# Design review: a helical minibinder for a DUF4351 protein

The starting design is a 90-residue minibinder that rests mainly its second and third helices against a DUF4351 domain-containing protein from an unclassified Thermosynechococcus. All structures and effects on binding described here are computed, not measured.

Target sequence: MPLSLGLMQLTVLPEAEMPRVARLLAERAQGEEAPRSEAIIELITTIVLYKFTELSREEVLRMLGFTTEELKRTRFYREVYAEAREEGLHQGLQQGLQEGEVLVILRQLRRRFGSVPRDLEERIRQLSISQIEALAEALLDFRELEEVAAWLAHSC

Starting binder: MSEEVKELLKEAEKTLKKAEKLADELEARLDASDEEDEEYLEIMYATLDYLRKVIKEGKKQAGKKRFSRRGIDYLKAIVATLKLAIEENQ

A model of the two together, with the target as the first chain:
């Protein structure tokens, strides 16, 4: 069944059938490339939210099959990167994209763990753009600052 | 009527017009399609007919000045769904 037909049917399904169909469509949407998959999942969520007035957005996403860990990672990642992108563009006009992204990572590390040792800060400042982006994703899973040093030793 | 409500109703009416136009376009493309899957077409036309009823009810609610942000978001989801279906049936 084409994805578009499934989405159209979702808008008209009775409440009892929506969770099963919505989950199947969300699974299929994850096989698409981003940003298309994100747009389709947002569409599914909106349709379900309209029909299930008592559920929160997070509860709907869990109904769609997202784990609590996936939801935490996605929300945190979006918030961090939205702030970083805005700040990085400002710093990039003055200092370059690489330096802007480093500043955001250091800000987030300071927010989560307090101070960042100068030796770690200097190692982070020397990372390539691809390594900085990889660190930004990896730090979502870190529980302690020491994991940054371990990541740098292993991935550099 | 507050300025916020006026803007909400204006947005709702604009979205309803868009949804109806896309429903008309999708139907025309299905009519002209060389699609051979009769079950697919039957389901598609039936679903489209139901969406037209939702659009008609939305117009009735807008005429009564009864619309919410939640309702507009739902209509925008319908618009997006129709656009996707049109793209797949070109």
């Amino acid at each position: 069944m084409p994805l578009s037909l499934g989405l159209m049917q979702l808008t008209v399904l009775p409440e009892a059938e929506m969770p099963r169909v919505a989950r199947l469509l969300a699974e299929r949407a994850q096989g698409e490339e981003a940003p298309r998959s994100e747009a389709i999942i947002e569409l599914i969520t909106t349709i379900v939210l309209y029909k299930f007035t008592e559920l929160s957005r997070e509860e709907v996403l869990r109904m769609l099959g997202f784990t609590t860990e996936e939801l935490k990672r996605t929300r945190f990642y979006r918030e961090v990167y939205a702030e970083a992108r805005e700040e990085g563009l400002h710093q990039g006009l003055q200092q370059g994209l690489q330096e802007g992204e480093v500043l955001v990572i250091l800000r987030q590390l300071r927010r989560r763990f307090g101070s960042v040792p100068r030796d770690l800060e200097e190692r982070i400042r020397q990372l390539s753009i691809s390594q900085i982006e990889a660190l930004a994703e990896a730090l979502l899973d870190f529980r302690e600052l020491e994991e940054v040093a371990a990541w740098l030793a292993h991935s550099c | 009527m507050s300025e916020e409500v006026k803007e909400l109703l204006k947005e709702a009416e604009k979205t309803l017009k868009k949804a109806e136009k896309l429903a008309d376009e999708l139907e025309a493309r299905l009519d002209a399609s060389d699609e051979e899957d009769e079950e697919y077409l039957e389901i598609m036309y039936a679903t489209l007919d139901y969406l037209r009823k939702v659009i008609k009810e939305g117009k009735k609610q807008a005429g009564k000045k009864r619309f919410s942000r939640r309702g507009i978001d739902y209509l925008k989801a319908i618009v997006a769904t129709l656009k996707l279906a049109i793209e797949e049936n070109q």

Binder helix 2 covers a largely nonpolar strip formed by target P2, L5, M8, Q9 and V12, helped by L26 from helix 1. On helix 3, binder R70 and Y74 sit against target Y50, while T81 meets target L7 and M8. Near the end of that helix, binder E88 reaches target S4 and R36. Each design mutates the best binder so far, called the template, and is compared with it.

## Helix 3

Per the model, Y74V with A80M probably lowers affinity for the target. In the template, binder Y74 hydrogen-bonds to the backbone of target T11 and lies against target I47 and Y50, while binder A80 touches target L43. The mutant cannot be placed reliably, so its contacts are unknown.

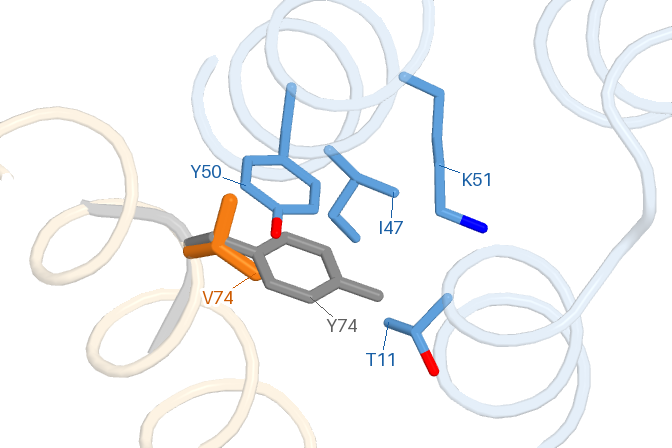
Y74V laid onto the template's pose, with the old side chain gray, the new one orange, and target T11, I47, Y50 and K51 blue. Here and below, any dashes link polar atoms that lie close in one sampled model; the text follows the consensus of the predictions, so the two can differ.

The predicted affinity conferred by Y74V alone trails that of the template. The pose is again uncertain, so valine does harm without A80M. It is probably too short to span the surface that the aromatic ring covers.

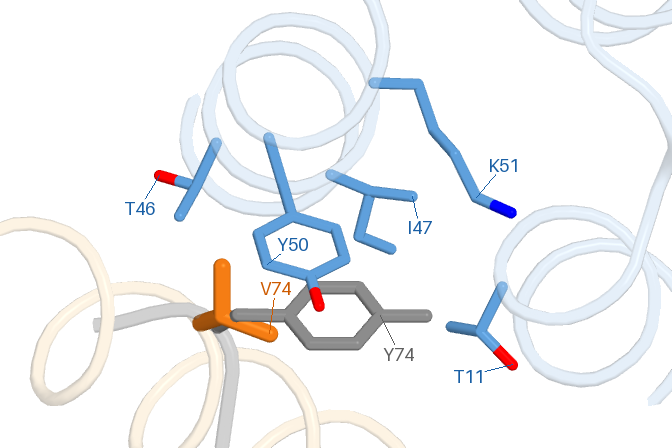
Y74V among target T11, T46, I47, Y50 and K51.

Incorporating Y74W and E88N is expected to leave affinity about the same. Binder W74 gives up the backbone hydrogen bond but rests against target T11, Y50 and K51. Binder N88 keeps the hydrogen bond to target S4 without the salt bridge to R36, and binder L51 leaves target V12. Another aromatic at 74 and a neutral amide at 88 seem acceptable, though their effects could cancel.

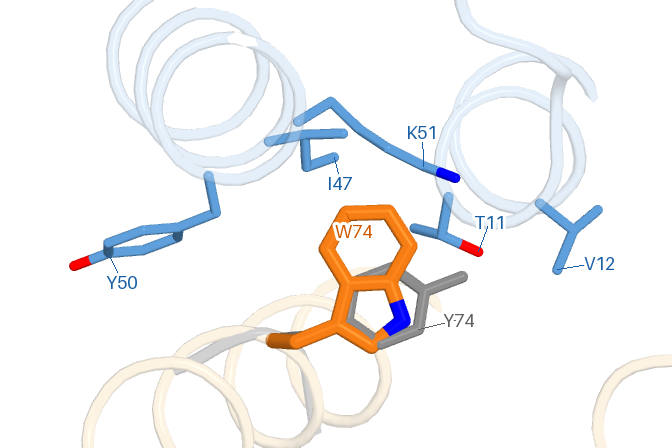
Y74W in the new pose with the old binder overlaid, beside target T11, V12, I47, Y50 and K51.

Under the N89Y variant, interaction with the target is predicted to be essentially unaffected. Neither side chain makes a lasting target contact here, and binder E88 stops packing against target S4 at no evident cost. The starting design remains the template.

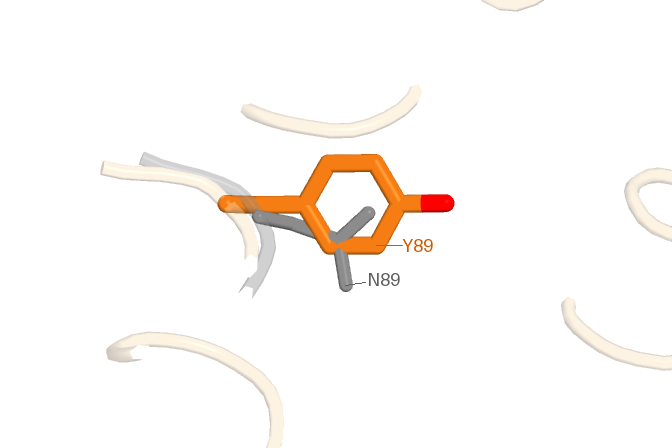
N89Y, with no target residue near enough to draw.

## Helix 2

Per the model, Y50A probably boosts affinity by a wide margin. Binder position 50 touches target V12 both before and after, so the contacts do not explain the gain. One possibility is that alanine lets the helix settle where tyrosine is too bulky. Y50A joins the template.

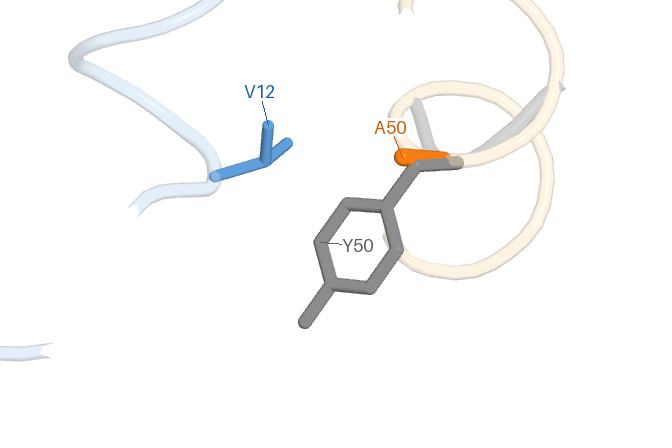
Binder mutation Y50A beside target V12.

The modelled affinity conferred by T47I falls far below that of the new template. Both side chains meet target L5, M8 and Q9. With the partners unchanged the cause is unclear, but isoleucine may crowd the site, and it lacks threonine's polar hydroxyl.

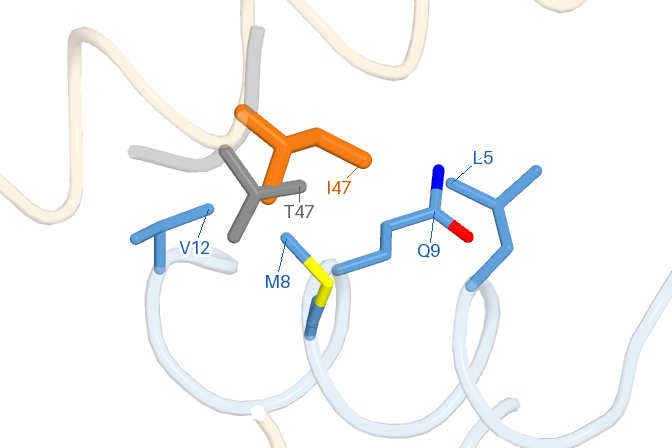
T47I among target L5, M8, Q9 and V12.

Incorporating G58A is predicted to make little difference to affinity. Binder position 58 stays out of steady contact with the target. Elsewhere, binder L48 picks up target M8, while binder Y74 and I78 lose their packing against target T11.

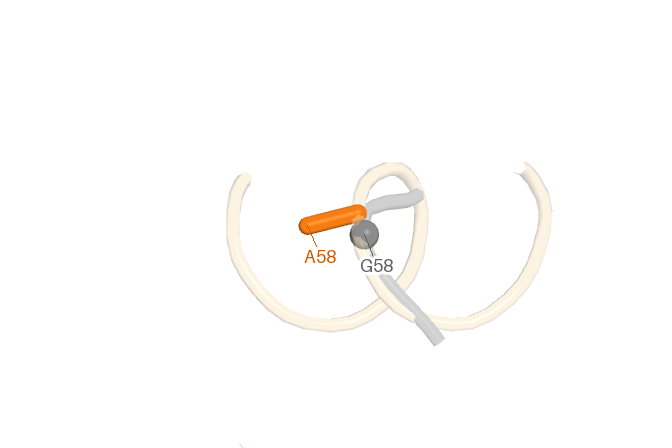
G58A, with no target residue in drawing range.

## Helix 1 and the contact face of helix 3

With E11S and E88Q together, the computed interaction is about unchanged. Binder position 11, on helix 1, holds no target residue in either form. Binder Q88, like N88, keeps its hydrogen bond and packing with target S4, suggesting that the salt bridge to target R36 is dispensable.

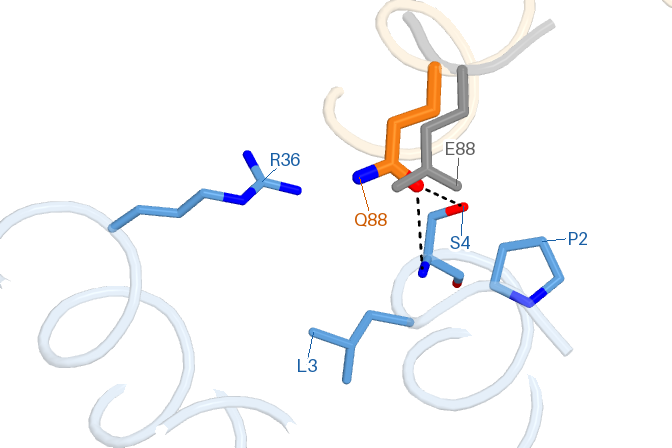
E88Q near target P2, L3, S4 and R36.

Per the model, E11P probably does not alter affinity appreciably. Neither residue engages the target consistently. Proline tends to disrupt helices, however, so this is no assurance that the binder would fold equally well.

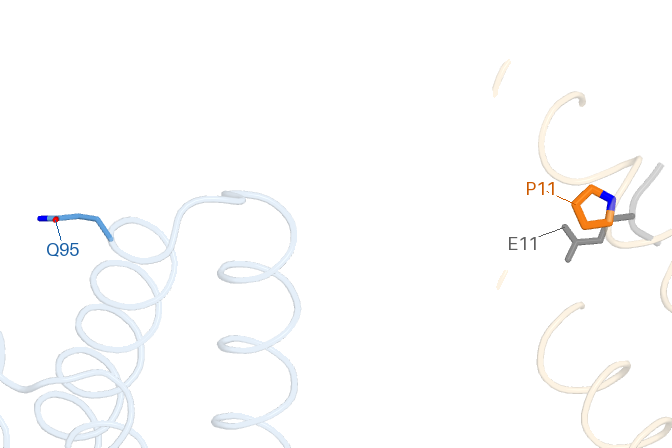
E11P, shown with target Q95.

The affinity predicted for T81Y trails the template's by a long way. Binder T81 fits against target L7 and M8, whereas the mutant has no dependable placement. A large, rigid ring probably cannot fit between these helices.

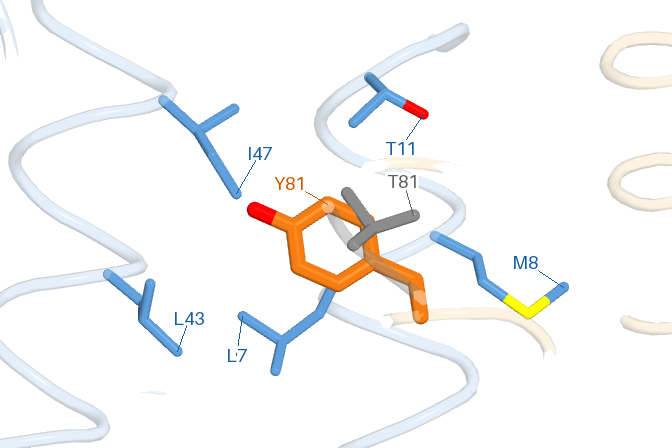
T81Y among target L7, M8, T11, L43 and I47.

Incorporating L51F and Y74P is expected to reduce affinity sharply. In the template, binder L51 covers target M8 and V12, and binder Y74 bridges target T11, I47 and Y50. The mutant's pose is unresolved. Proline removes the ring and may kink helix 3, while phenylalanine may crowd helix 2, but their shares of the loss cannot be separated.

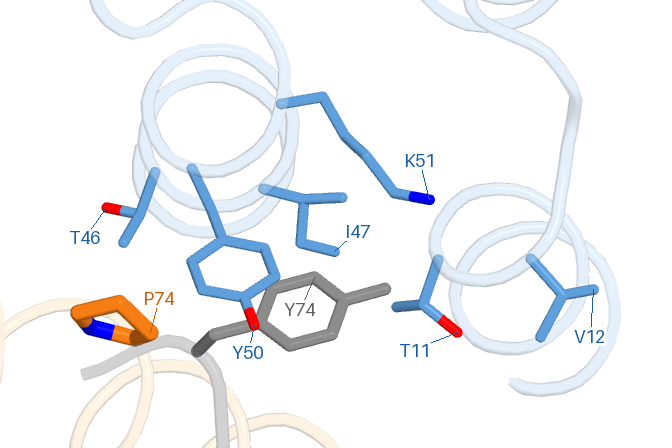
Y74P among target T11, V12, T46, I47, Y50 and K51.

Under the E88L variant, interaction with the target is predicted to be disfavoured. Glutamate's hydrogen bond to target S4 and salt bridge to target R36 give way to glancing contacts. Since the amides are tolerated, the lost S4 interaction is the likelier cause.

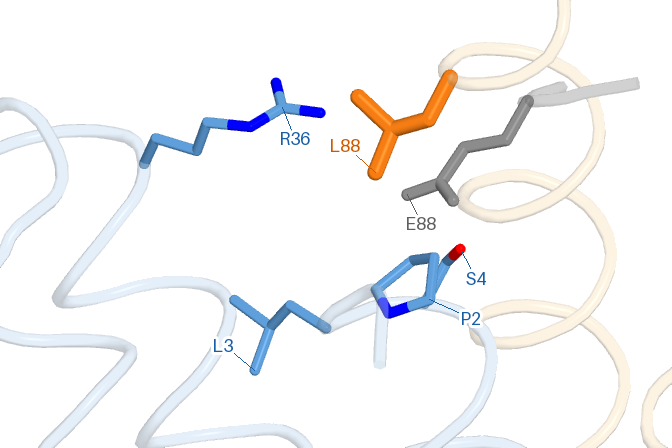
E88L near target P2, L3, S4 and R36.

Per the model, E88I probably lowers affinity. Isoleucine only grazes target S4 and makes neither of glutamate's polar interactions. This supports the inference that binder position 88 needs a side chain able to hydrogen-bond.

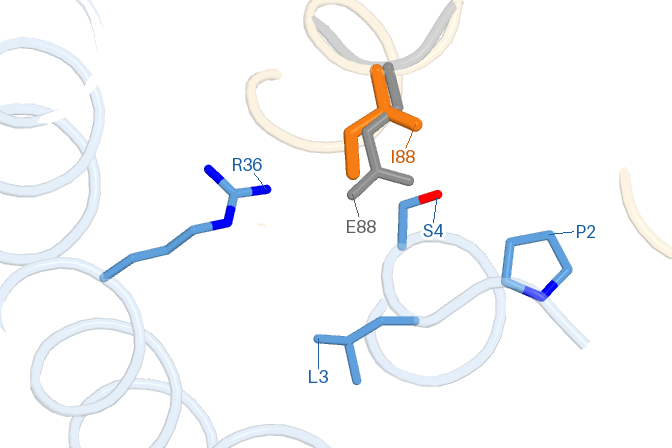
E88I near target P2, L3, S4 and R36.

The computed affinity conferred by T81I exceeds that of the template. Isoleucine keeps target L7 and M8 as partners, probably matching these nonpolar residues better than threonine while avoiding tyrosine's bulk. Binder L48 takes over from M44 against target M8, binder L84 gains target S4, and binder Y74 and I78 stop packing against target T11. The template now carries Y50A and T81I.

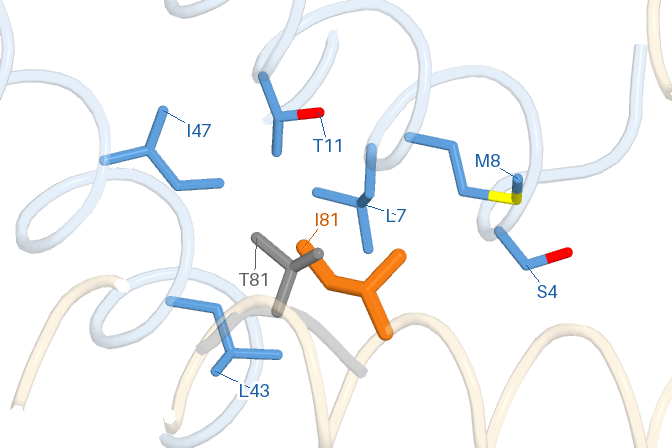
T81I among target S4, L7, M8, T11, L43 and I47.

## Helix 2 and the binder's C-terminus

Incorporating T47V is predicted to reduce affinity. Valine keeps target M8 and Q9 but loses L5, and binder M44 replaces L48 against target M8. Valine is about threonine's size, so in this pose the missing hydroxyl or the altered packing is a likelier cause than bulk.

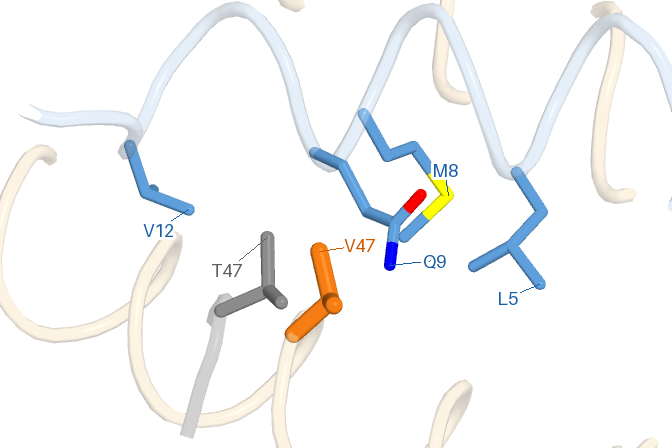
T47V among target L5, M8, Q9 and V12.

Under the Q90N variant, the modelled interaction is practically unaffected. This terminal binder residue sits in a loop and has no persistent target contact with either amide.

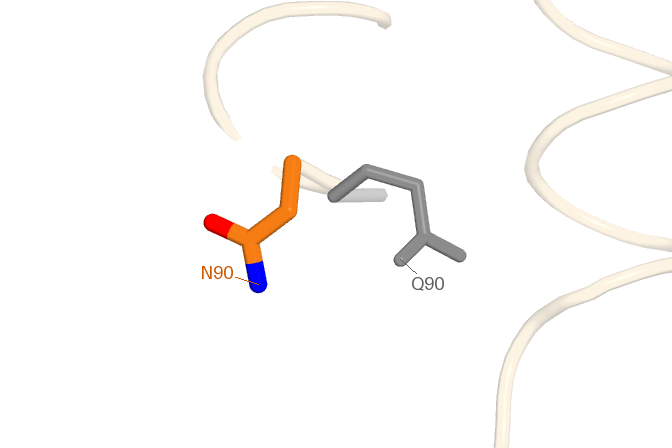
Q90N, with no target residue close enough to show.

Per the model, L48W probably weakens binding. Binder L48 touches target M8, but tryptophan finds no stable partner, and binder M44 also loses target L5. The large ring seems unable to use leucine's space.

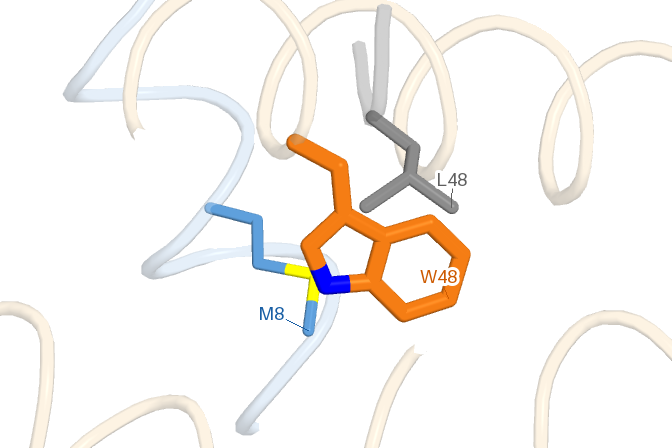
L48W beside target M8.

The predicted affinity conferred by T47V with N89Y exceeds that of the template, and both mutations are kept. The binder shifts: Y89 hydrogen-bonds to target S4, where N89 has no steady partner, and V47 keeps only target L5, leaving M8 and Q9. Binder I43, A46 and A50 gain target P2, L5 and M8 respectively, while binder L26 and Y40 lose their contacts.

T47V alone is unfavourable on this template, and N89Y alone is neutral on the starting design. The pair may therefore work through the shifted pose, although N89Y is untested alone on this template.

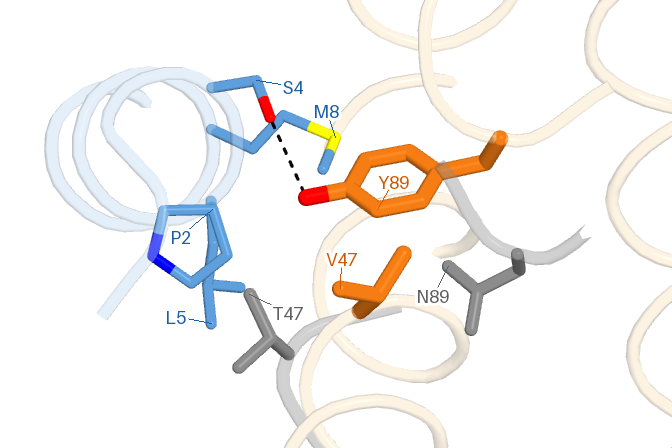
T47V and N89Y in the new pose with the old binder overlaid, near target P2, S4, L5 and M8.

## The whole interface

The best design carries T47V, Y50A, T81I and N89Y. It is predicted to bind far better than the start, with a confidently modelled interface.

Final binder: MSEEVKELLKEAEKTLKKAEKLADELEARLDASDEEDEEYLEIMYAVLDALRKVIKEGKKQAGKKRFSRRGIDYLKAIVAILKLAIEEYQ

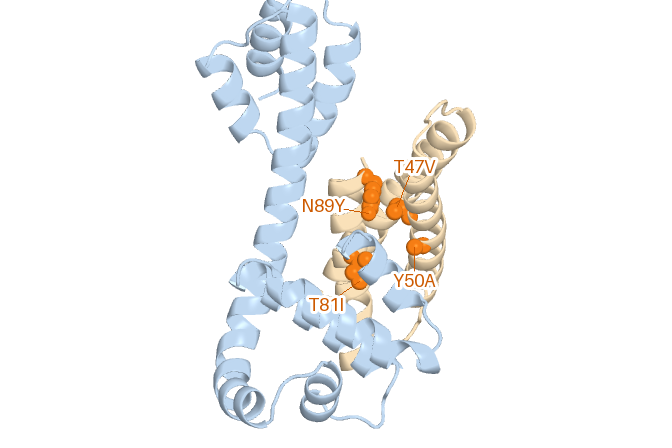
The final complex, with the target pale blue, the binder pale orange and side chains that differ from the start as orange spheres.

The predictions favour compact nonpolar side chains over target L5, L7 and M8. Binder A46 and V47 cover target L5, while binder A50, L51, V54, I81 and A85 surround target M8. The clearest single gains come from alanine at 50 and isoleucine at 81. Position 47 depends on context: threonine is preferred to isoleucine or valine as single changes, and valine succeeds only alongside Y89.

They also favour an aromatic residue at binder 74, against target T11, I47, Y50 and K51, and hydrogen-bonding groups facing target S4: glutamate or an amide at 88 and, in the shifted pose, tyrosine at 89. Binder R70 bonds to the backbone of target L49, T53 and L55, and binder Q61 and K64 bond to target Y50, though no mutation tests these positions.

The binder changes that the predictions argue against are large rings at 48, 50 or 81, loss of the ring at 74, and aliphatic side chains at 88. Mutations at 11, 58 and 90, which lack steady target contacts, offer little predicted benefit.